User: The target is a DUF1330 domain-containing protein from Anaerofustis, possibly just one domain of it, and the binder is a nanobody.

Target: MSYYFIVNIYLKEKSKPEEYKDYIDLVKPIVEKYGGEYLVRTDEITYLTDDYTPDRIIIIRFKDIHSLNKCFDSKEYKQIENKRTGFVRSEAVVIGGSDENM

Starting nanobody: QVQLQESGGGLEQAGDSLRLSCAASGLSSFINNLGWFRQAPGKEREFVAYISKGGGRTYYTNSVKGRFTISRDNAKNTVYLQMNSLKPEDTAVYYCARAIANLRLYDDESYAYWGQGTQVTVSS

This is the structural model for those sequences.
């Protein structure tokens, strides 16, 4: 059983994307420490409809829900999360899925 | 670490009102959806109500719709359950729980971190 953390990122000020970069550099090692695997982190997005226009999409796989919870409940993550919430709007879901190699 | 503490339970008469509180600590900016469950003596724990992080999505079990209201104050990290028009069948221990990442709202397996519970007793 895998869990996928999917985040749509919308820059609050599109002319200043670099303010979010500190969060991006800091968060990856934290996610990986707690067993998260980045499947996607991209701003190369083609919009197929007019009402779904994220600036960046992130997909992270966790092998179990407890690792996902520990990651985002951790002291390390909480120390940096304002570097995200201050500069971007985030829309997120977590989905459960079957392992495709089962 | 996520911790949840319920309060506000007590003994009420049918038709009365009572407000439960769930004080939460350690919630992240992403994983912050909360629910209420209850367990009557000799019965399985059952879903009562759910609230999303922003408060924009609420769900209720059918037996409490129109009588109970879930709300939250994110500045205080507290979720409330306002229980109006209480009935003897509302008698139970009420638990607050943090939802894990699926939307099976009725299943207690969809929730992590549970409080100790607060007793609500409604007499005729």
């Amino acid at each position: 059983m895998s869990y996928y953390f999917i985040v749509n990122i919308y820059l609050k000020e599109k002319s200043k994307p670099e303010e979010y970069k500190d969060y991006i550099d800091l968060v990856k090692p934290i996610v990986e420490k707690y067993g998260g695997e980045y499947l996607v982190r991209t701003d190369e997005i083609t919009y197929l409809t007019d009402d779904y226009t994220p600036d960046r999409i992130i997909i992270i796989r966790f092998k179990d829900i407890h690792s996902l919870n520990k990651c985002f409940d951790s002291k390390e993550y909480k120390q940096i999360e304002n570097k995200r919430t201050g500069f971007v709007r985030s829309e997120a879901v977590v989905i459960g899925g079957s392992d495709e190699n089962m | 670490q996520v911790q949840l503490q319920e309060s506000g339970g007590g003994l009420e008469q049918a038709g009365d009102s009572l407000r439960l509180s769930c004080a939460a600590s350690g919630l992240s900016s992403f994983i912050n959806n909360l629910g209420w469950f209850r367990q009557a003596p000799g019965k399985e724990r059952e879903f009562v109500a759910y609230i999303s992080k922003g408060g924009g999505r609420t769900y209720y079990t059918n037996s409490v719709k129109g009588r109970f209201t879930i709300s939250r104050d994110n500045a205080k990290n507290t979720v409330y359950l306002q229980m109006n028009s209480l009935k003897p069948e509302d008698t139970a221990v009420y638990y607050c729980a943090r939802a894990i990442a699926n939307l099976r709202l009725y299943d207690d397996e969809s929730y992590a971190y549970w409080g100790q519970g607060t007793q609500v007793t409604v007499s005729s």

What is the site like?

Advisor: It combines target helices, spanning Ile65 to Thr85, with strands that include Tyr3, Phe5 and Val94. Both chains are numbered sequentially, without an antibody scheme. All structures and outcomes here are computed, with each change judged from a predicted interface rather than measured. Each step is compared with the template, the best design so far.

User: What does S28W do in the binder's CDR1?

Advisor: Ser28 has no reliable contacts, because the starting nanobody cannot be placed with confidence. The variant is a poorer predicted binder. Its placement is also uncertain, so contacts offer no explanation.

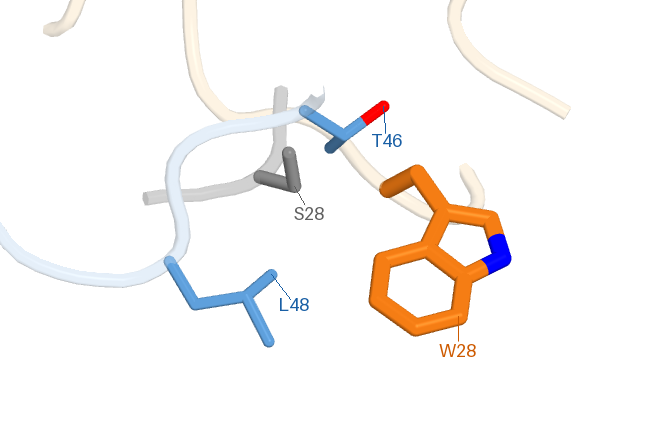
S28W near target Thr46 and Leu48, with the old side chain gray, the new one orange and target residues blue. The close-ups each come from a single predicted structure, whose polar contacts are dashed; some don't hold up in repeat predictions, and the text doesn't count them.

User: And G26I, in the same loop?

Advisor: Gly26 likewise has no known partner. This replacement scores below the template, again without a dependable pose to interpret.

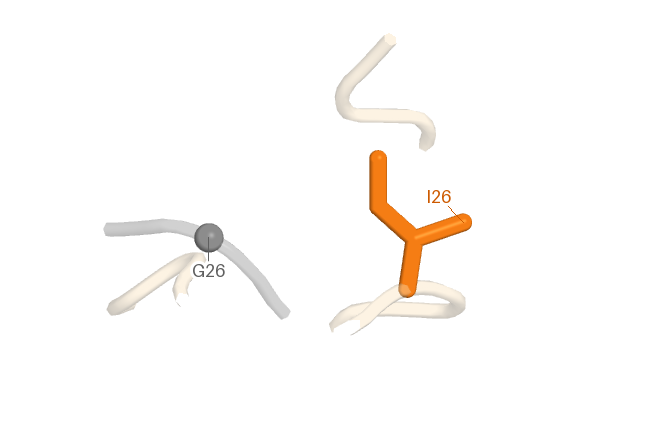
G26I, with no target residue near enough to draw.

User: What about I31L?

Advisor: Ile31, also in CDR1, has no established contacts either. Predicted affinity increases, and this becomes the template. The nanobody now has a defined pose, with Leu31 against the target's Leu68, Asn69 and Phe72. Moving the side chain's branch away from the backbone may let it fit this helix better.

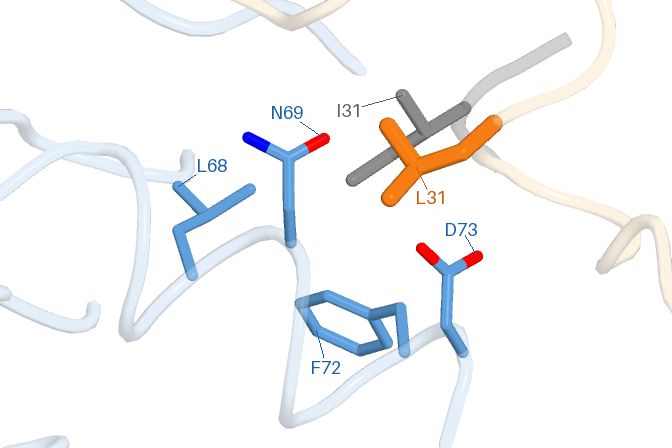
I31L with target Leu68, Asn69, Phe72 and Asp73.

User: How does R98I fare in CDR3?

Advisor: Arg98 hydrogen-bonds to the target's Asn69 and forms a salt bridge with Asp73. The replacement is predicted to diminish binding sharply. The pose becomes uncertain, probably because isoleucine can supply neither polar interaction.

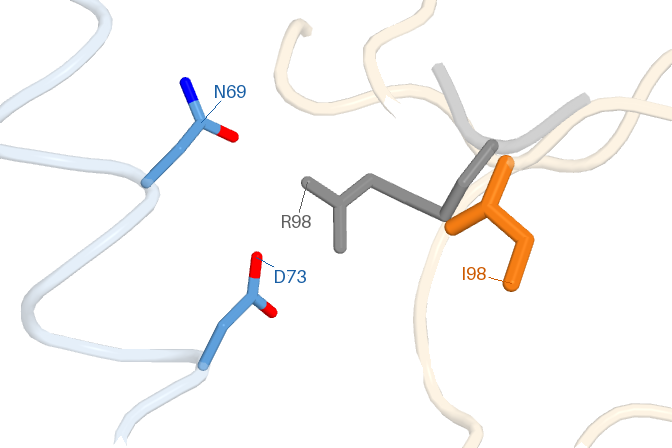
R98I with target Asn69 and Asp73.

User: And S29G in CDR1?

Advisor: Ser29 hydrogen-bonds to the target's Glu81 and Arg84, with an additional backbone bond to Glu81. Glycine is computed to be unfavorable. No clear pose remains; losing the hydroxyl and loosening the loop could both contribute.

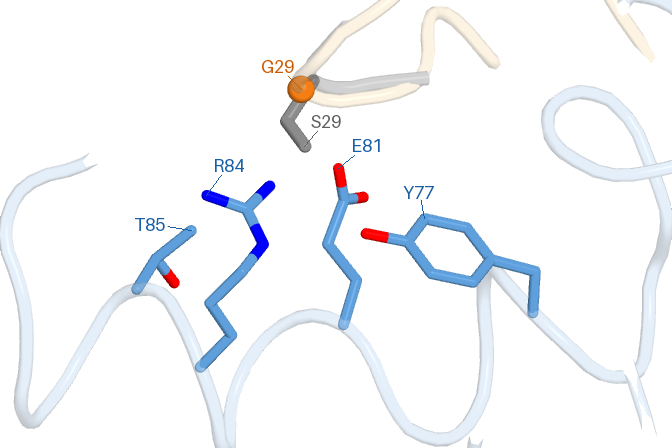
S29G with target Tyr77, Glu81, Arg84 and Thr85.

User: What happens with G26A+A101F?

Advisor: Gly26's backbone hydrogen-bonds to the target's Lys78, while Ala101 in CDR3 rests against target Ile65 and Val94. The pair scores far below the template and has no reliable placement. Phenylalanine may crowd its neighbors, or alanine may restrict a backbone shape that glycine allows.

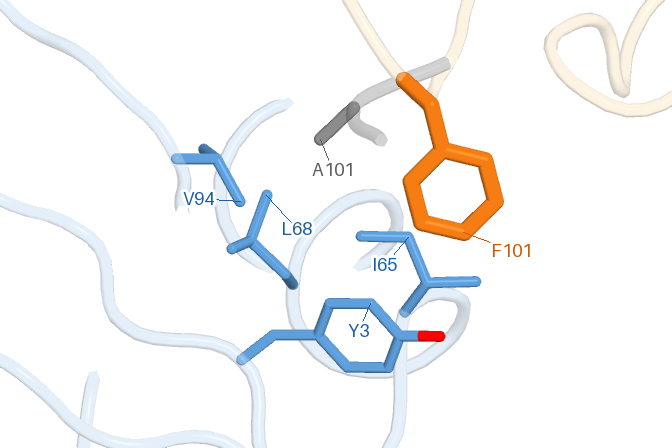
A101F with target Tyr3, Ile65, Leu68 and Val94.

User: And S110D+Y113F, both in CDR3?

Advisor: Ser110 has no lasting target contact, while Tyr113 lies against the target's Asp73 and hydrogen-bonds to it. This is a much better predicted binder, and both replacements enter the template.

Asp110 makes no lasting contact either, and Phe113 only grazes Asp73. Elsewhere, binder Ala101 gains a backbone hydrogen bond to target Asn69, and binder Leu103 meets target Tyr3 and Val94. Three binder-to-target contacts disappear: Arg98 to Asn69, Ile100 to Ile65, and Ala101 to Val94. The loop may be settling differently, but neither replacement can be credited alone.

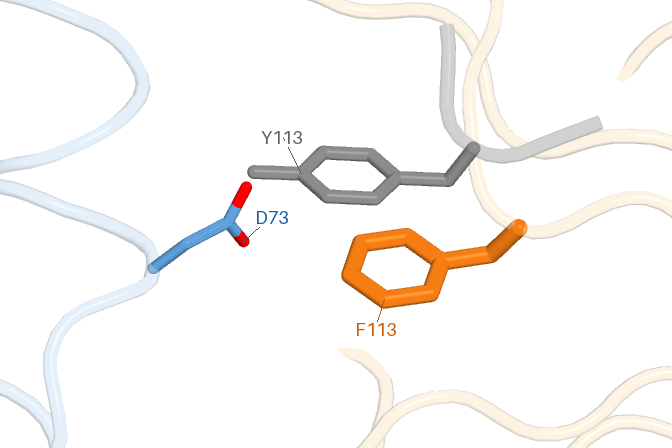
Y113F with target Asp73.

User: What about S29R+F113Y?

Advisor: Ser29 now bonds to the target's Arg84 and, through its backbone, Glu81; Phe113 just brushes Asp73. Predicted affinity decreases greatly, and the pose is no longer dependable. Arginine could be repelled by Arg84, though restoring the tyrosine may also undo part of the previous gain.

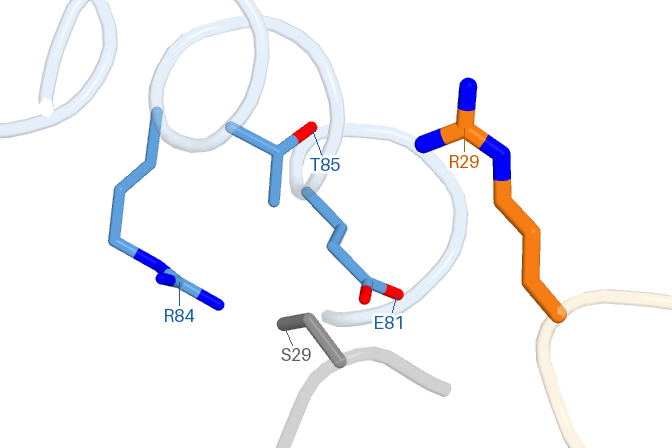
S29R with target Glu81, Arg84 and Thr85.

User: And S29H+I100H?

Advisor: Alongside Ser29's hydrogen bonds, this alters Ile100 in CDR3, which leans on the target's Asn69. The combination is computed to be strongly unfavorable. With no clear pose, a poor fit of either ring is plausible.

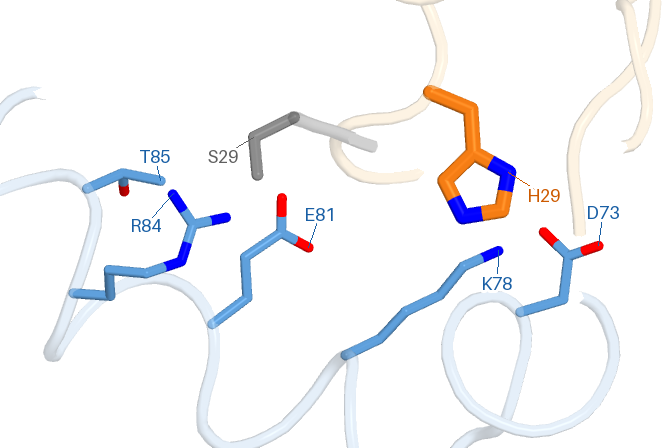
S29H with target Asp73, Lys78, Glu81, Arg84 and Thr85.

User: How does G26W+F30W do?

Advisor: Gly26 lightly touches the target's Lys78. Phe30, in CDR1, nestles between the target's strands and helices, against Phe5, Val7, Phe72, Tyr77, Arg84, Ser90 and Ala92. The variant is a far poorer predicted binder and cannot be placed reliably. Tryptophan may overfill that pocket, although the added bulk at position 26 could also be responsible.

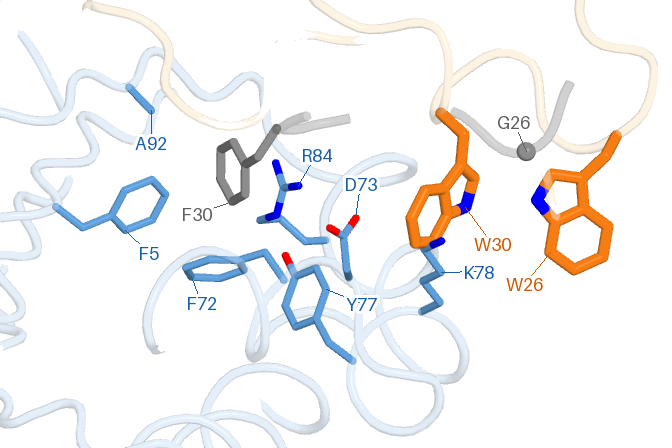
G26W+F30W with target Phe5, Phe72, Tyr77, Lys78 and Arg84.

User: What about S29F+F113H?

Advisor: Ser29 bonds to target Glu81 and Arg84, and Phe113 skims Asp73. Together the replacements are predicted to diminish binding greatly. The pose is unresolved. Phenylalanine cannot reproduce serine's side-chain hydrogen bond, which may matter, but histidine's share is unknown.

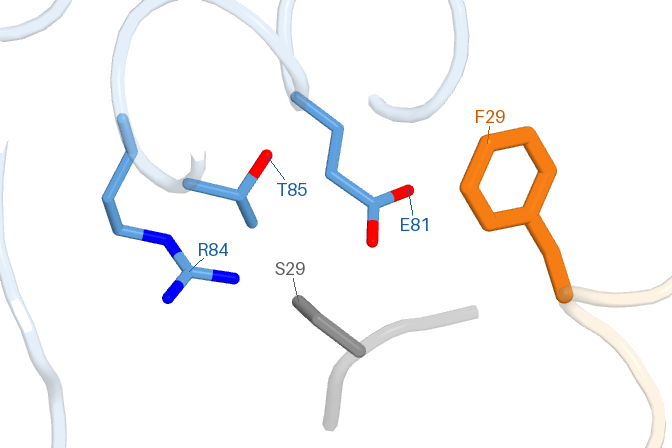
S29F with target Glu81, Arg84 and Thr85.

User: And G26D+I100S?

Advisor: Gly26 sits at the edge of target Lys78, and Ile100 against Asn69. This pair scores well below the template, a large drop with no trustworthy pose. Serine offers less packing surface, and aspartate may constrain CDR1 despite the nearby positive charge.

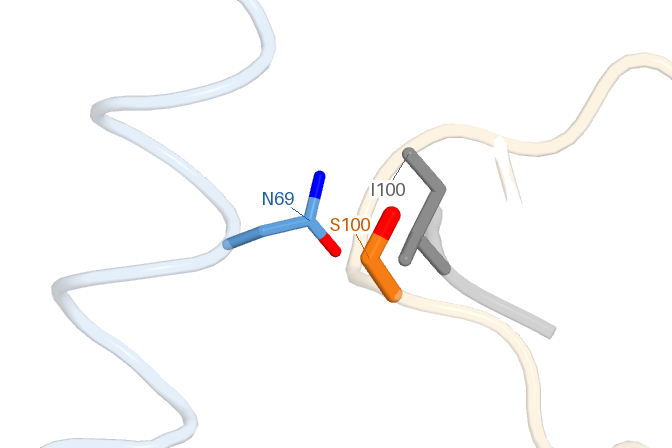
I100S with target Asn69.

User: What does F30N do alone?

Advisor: Phe30 fills the largely nonpolar pocket around the target's Phe5, Val7 and Phe72. Predicted affinity decreases steeply. The pose is lost, probably because a small polar amide leaves space empty and is costly to bury.

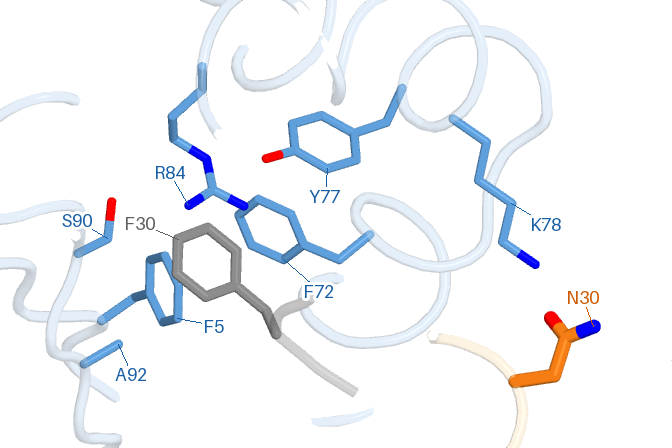
F30N with target Phe5, Phe72, Tyr77, Arg84, Ser90 and Ala92.

User: And F30I+R98L?

Advisor: Phe30 occupies that pocket, while Arg98 pairs with the target's Asp73. The result is a much poorer predicted binder, with uncertain placement. Losing either the aromatic ring or the salt bridge could account for it.

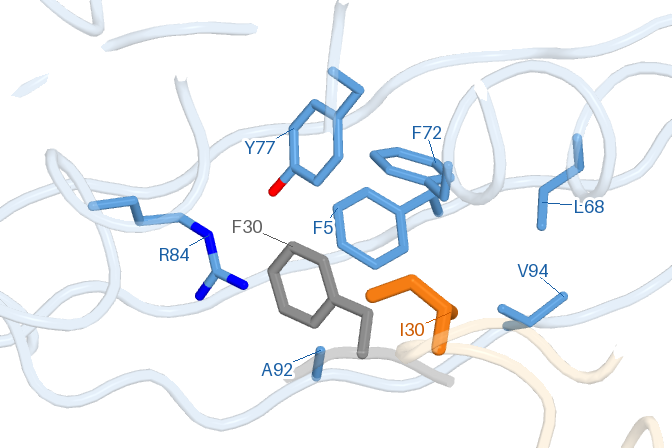
F30I with target Phe5, Leu68, Phe72, Tyr77, Arg84 and Ala92.

User: How about L31M+L103T?

Advisor: Leu31 touches the target's Phe72, and Leu103 in CDR3 covers target strand residues Tyr3, Val94, Ile95 and Gly96. The pair is computed to be unfavorable.

Met31 still reaches Phe72 and adds Asn69, whereas Thr103 has no persistent contact. Binder Ala101 picks up target Val94, and binder Asn102 picks up target Ile65. These gains may not offset the lost hydrophobic cover on the strands, though the two replacements are not separated.

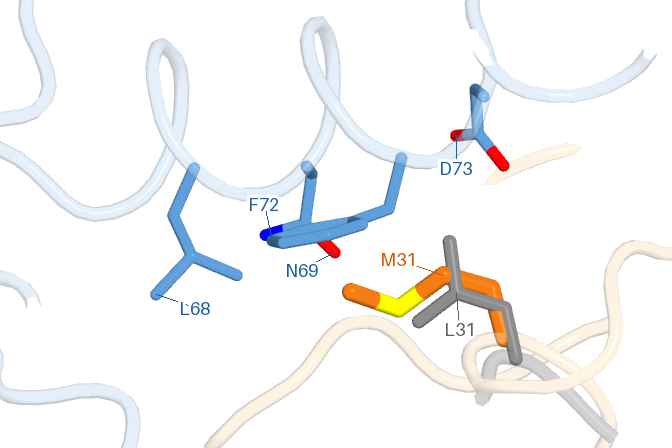
L31M with target Leu68, Asn69, Phe72 and Asp73.

User: And S29W+L31H?

Advisor: Ser29 bonds to target Glu81 and Arg84, while Leu31 meets Phe72. The variant scores far below the template. No firm pose emerges; tryptophan may be too bulky for its spot, or histidine too polar.

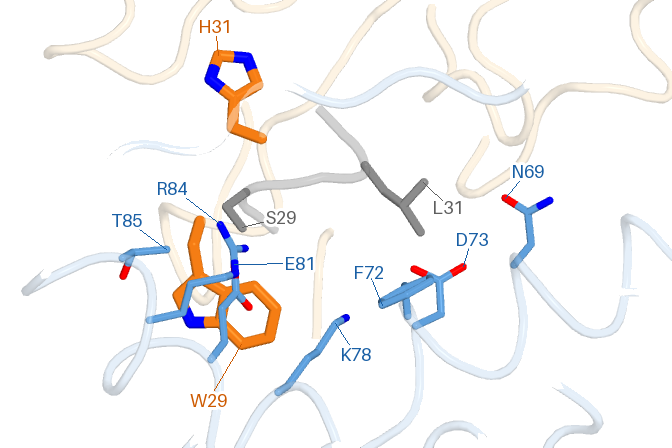
S29W+L31H with target Asn69, Phe72, Asp73, Glu81 and Arg84.

User: What about L31Q+N102K?

Advisor: Leu31 lies on the target's Phe72, and Asn102 in CDR3 makes glancing contact with Ile65. These replacements are predicted to diminish binding severely, leaving the placement in doubt. A polar amide beside Phe72 or a charge beside Ile65 could each suit those nonpolar surfaces poorly.

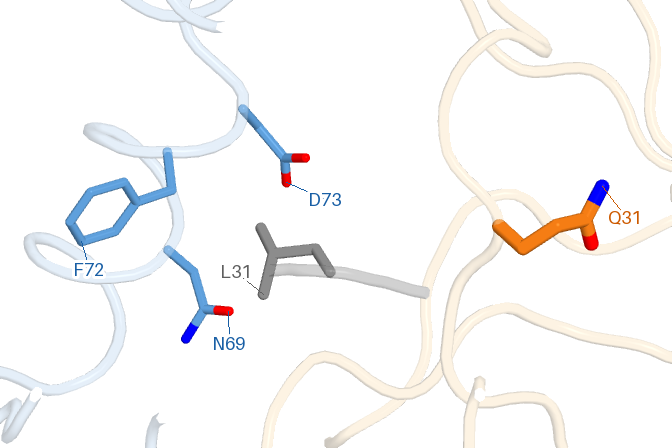
L31Q with target Asn69, Phe72 and Asp73.

User: And F30L?

Advisor: Phe30's ring contacts both strand and helix walls of the target's pocket. Leucine is computed to be highly unfavorable, with no dependable pose. Since it is also hydrophobic, the pocket probably needs the ring's size and flat shape.

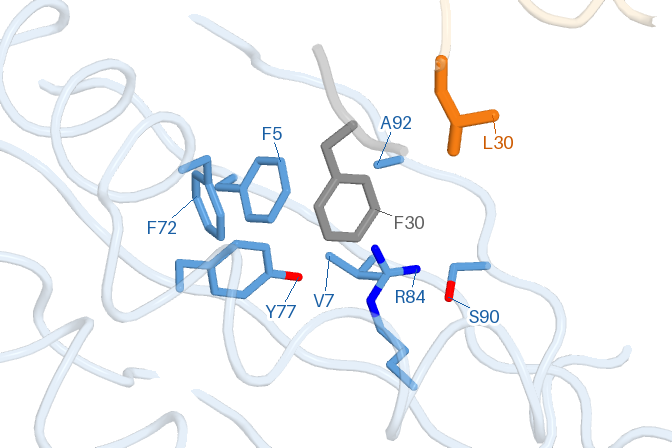
F30L with target Phe5, Val7, Phe72, Tyr77, Arg84, Ser90 and Ala92.

User: What does S29D do?

Advisor: Ser29 has its hydrogen bond to the target's Arg84 and its backbone bond to Glu81. Aspartate is predicted to boost binding and joins the template.

Asp29 keeps the backbone bond, forms a salt bridge with Arg84, and fits against Glu81, Arg84 and Thr85, while binder Phe30 loses contact with target Tyr77. A short, negative side chain probably complements Arg84 better than a hydroxyl does, even with Glu81 nearby.

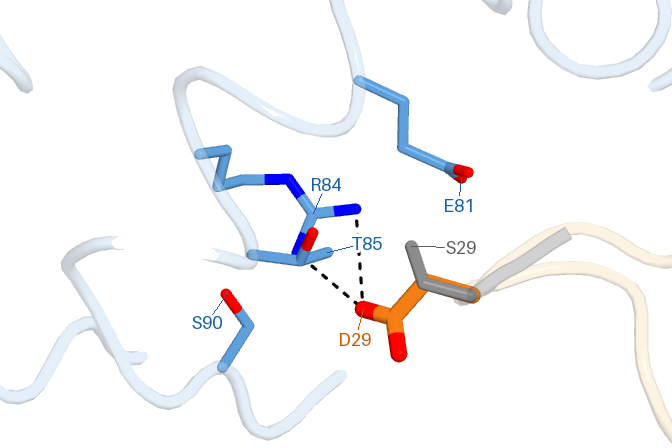
S29D with target Glu81, Arg84, Thr85 and Ser90.

User: Which design is best overall?

Advisor: The one carrying S29D+I31L+S110D+Y113F. It is a far better predicted binder than the start, and its interface is modelled with confidence.

Final nanobody: QVQLQESGGGLEQAGDSLRLSCAASGLSDFLNNLGWFRQAPGKEREFVAYISKGGGRTYYTNSVKGRFTISRDNAKNTVYLQMNSLKPEDTAVYYCARAIANLRLYDDEDYAFWGQGTQVTVSS

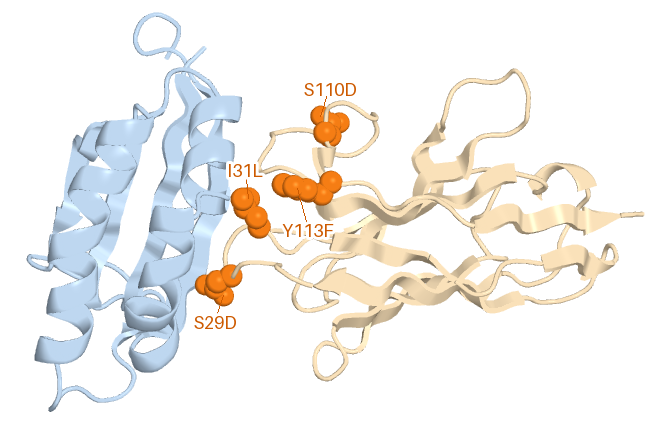
The final complex, with the target pale blue, the binder pale orange and side chains that differ from the start as orange spheres.

User: So what does this target want from a binder?

Advisor: In CDR1, the predictions favor phenylalanine at position 30, filling the pocket around target Phe5, Val7 and Phe72. Beside it, they favor aspartate at 29 for target Arg84, and leucine at 31 against target Phe72 and Asp73. Gly26 adds a backbone hydrogen bond to target Lys78.

In CDR3, they favor arginine at 98 for target Asp73 and hydrophobic Leu103 over the target's strands. Binder Ile100 and the backbone of Ala101 engage target Asn69. Asp110 and Phe113 are favored as a pair, perhaps through loop shape.

The predictions argue against shrinking Phe30, removing Arg98's charge, or putting glycine at 29. Bulky residues at 29 or 101, tryptophan at 30, and polar ones at 31, 100 or 103 also look unpromising, though that evidence comes only from paired replacements.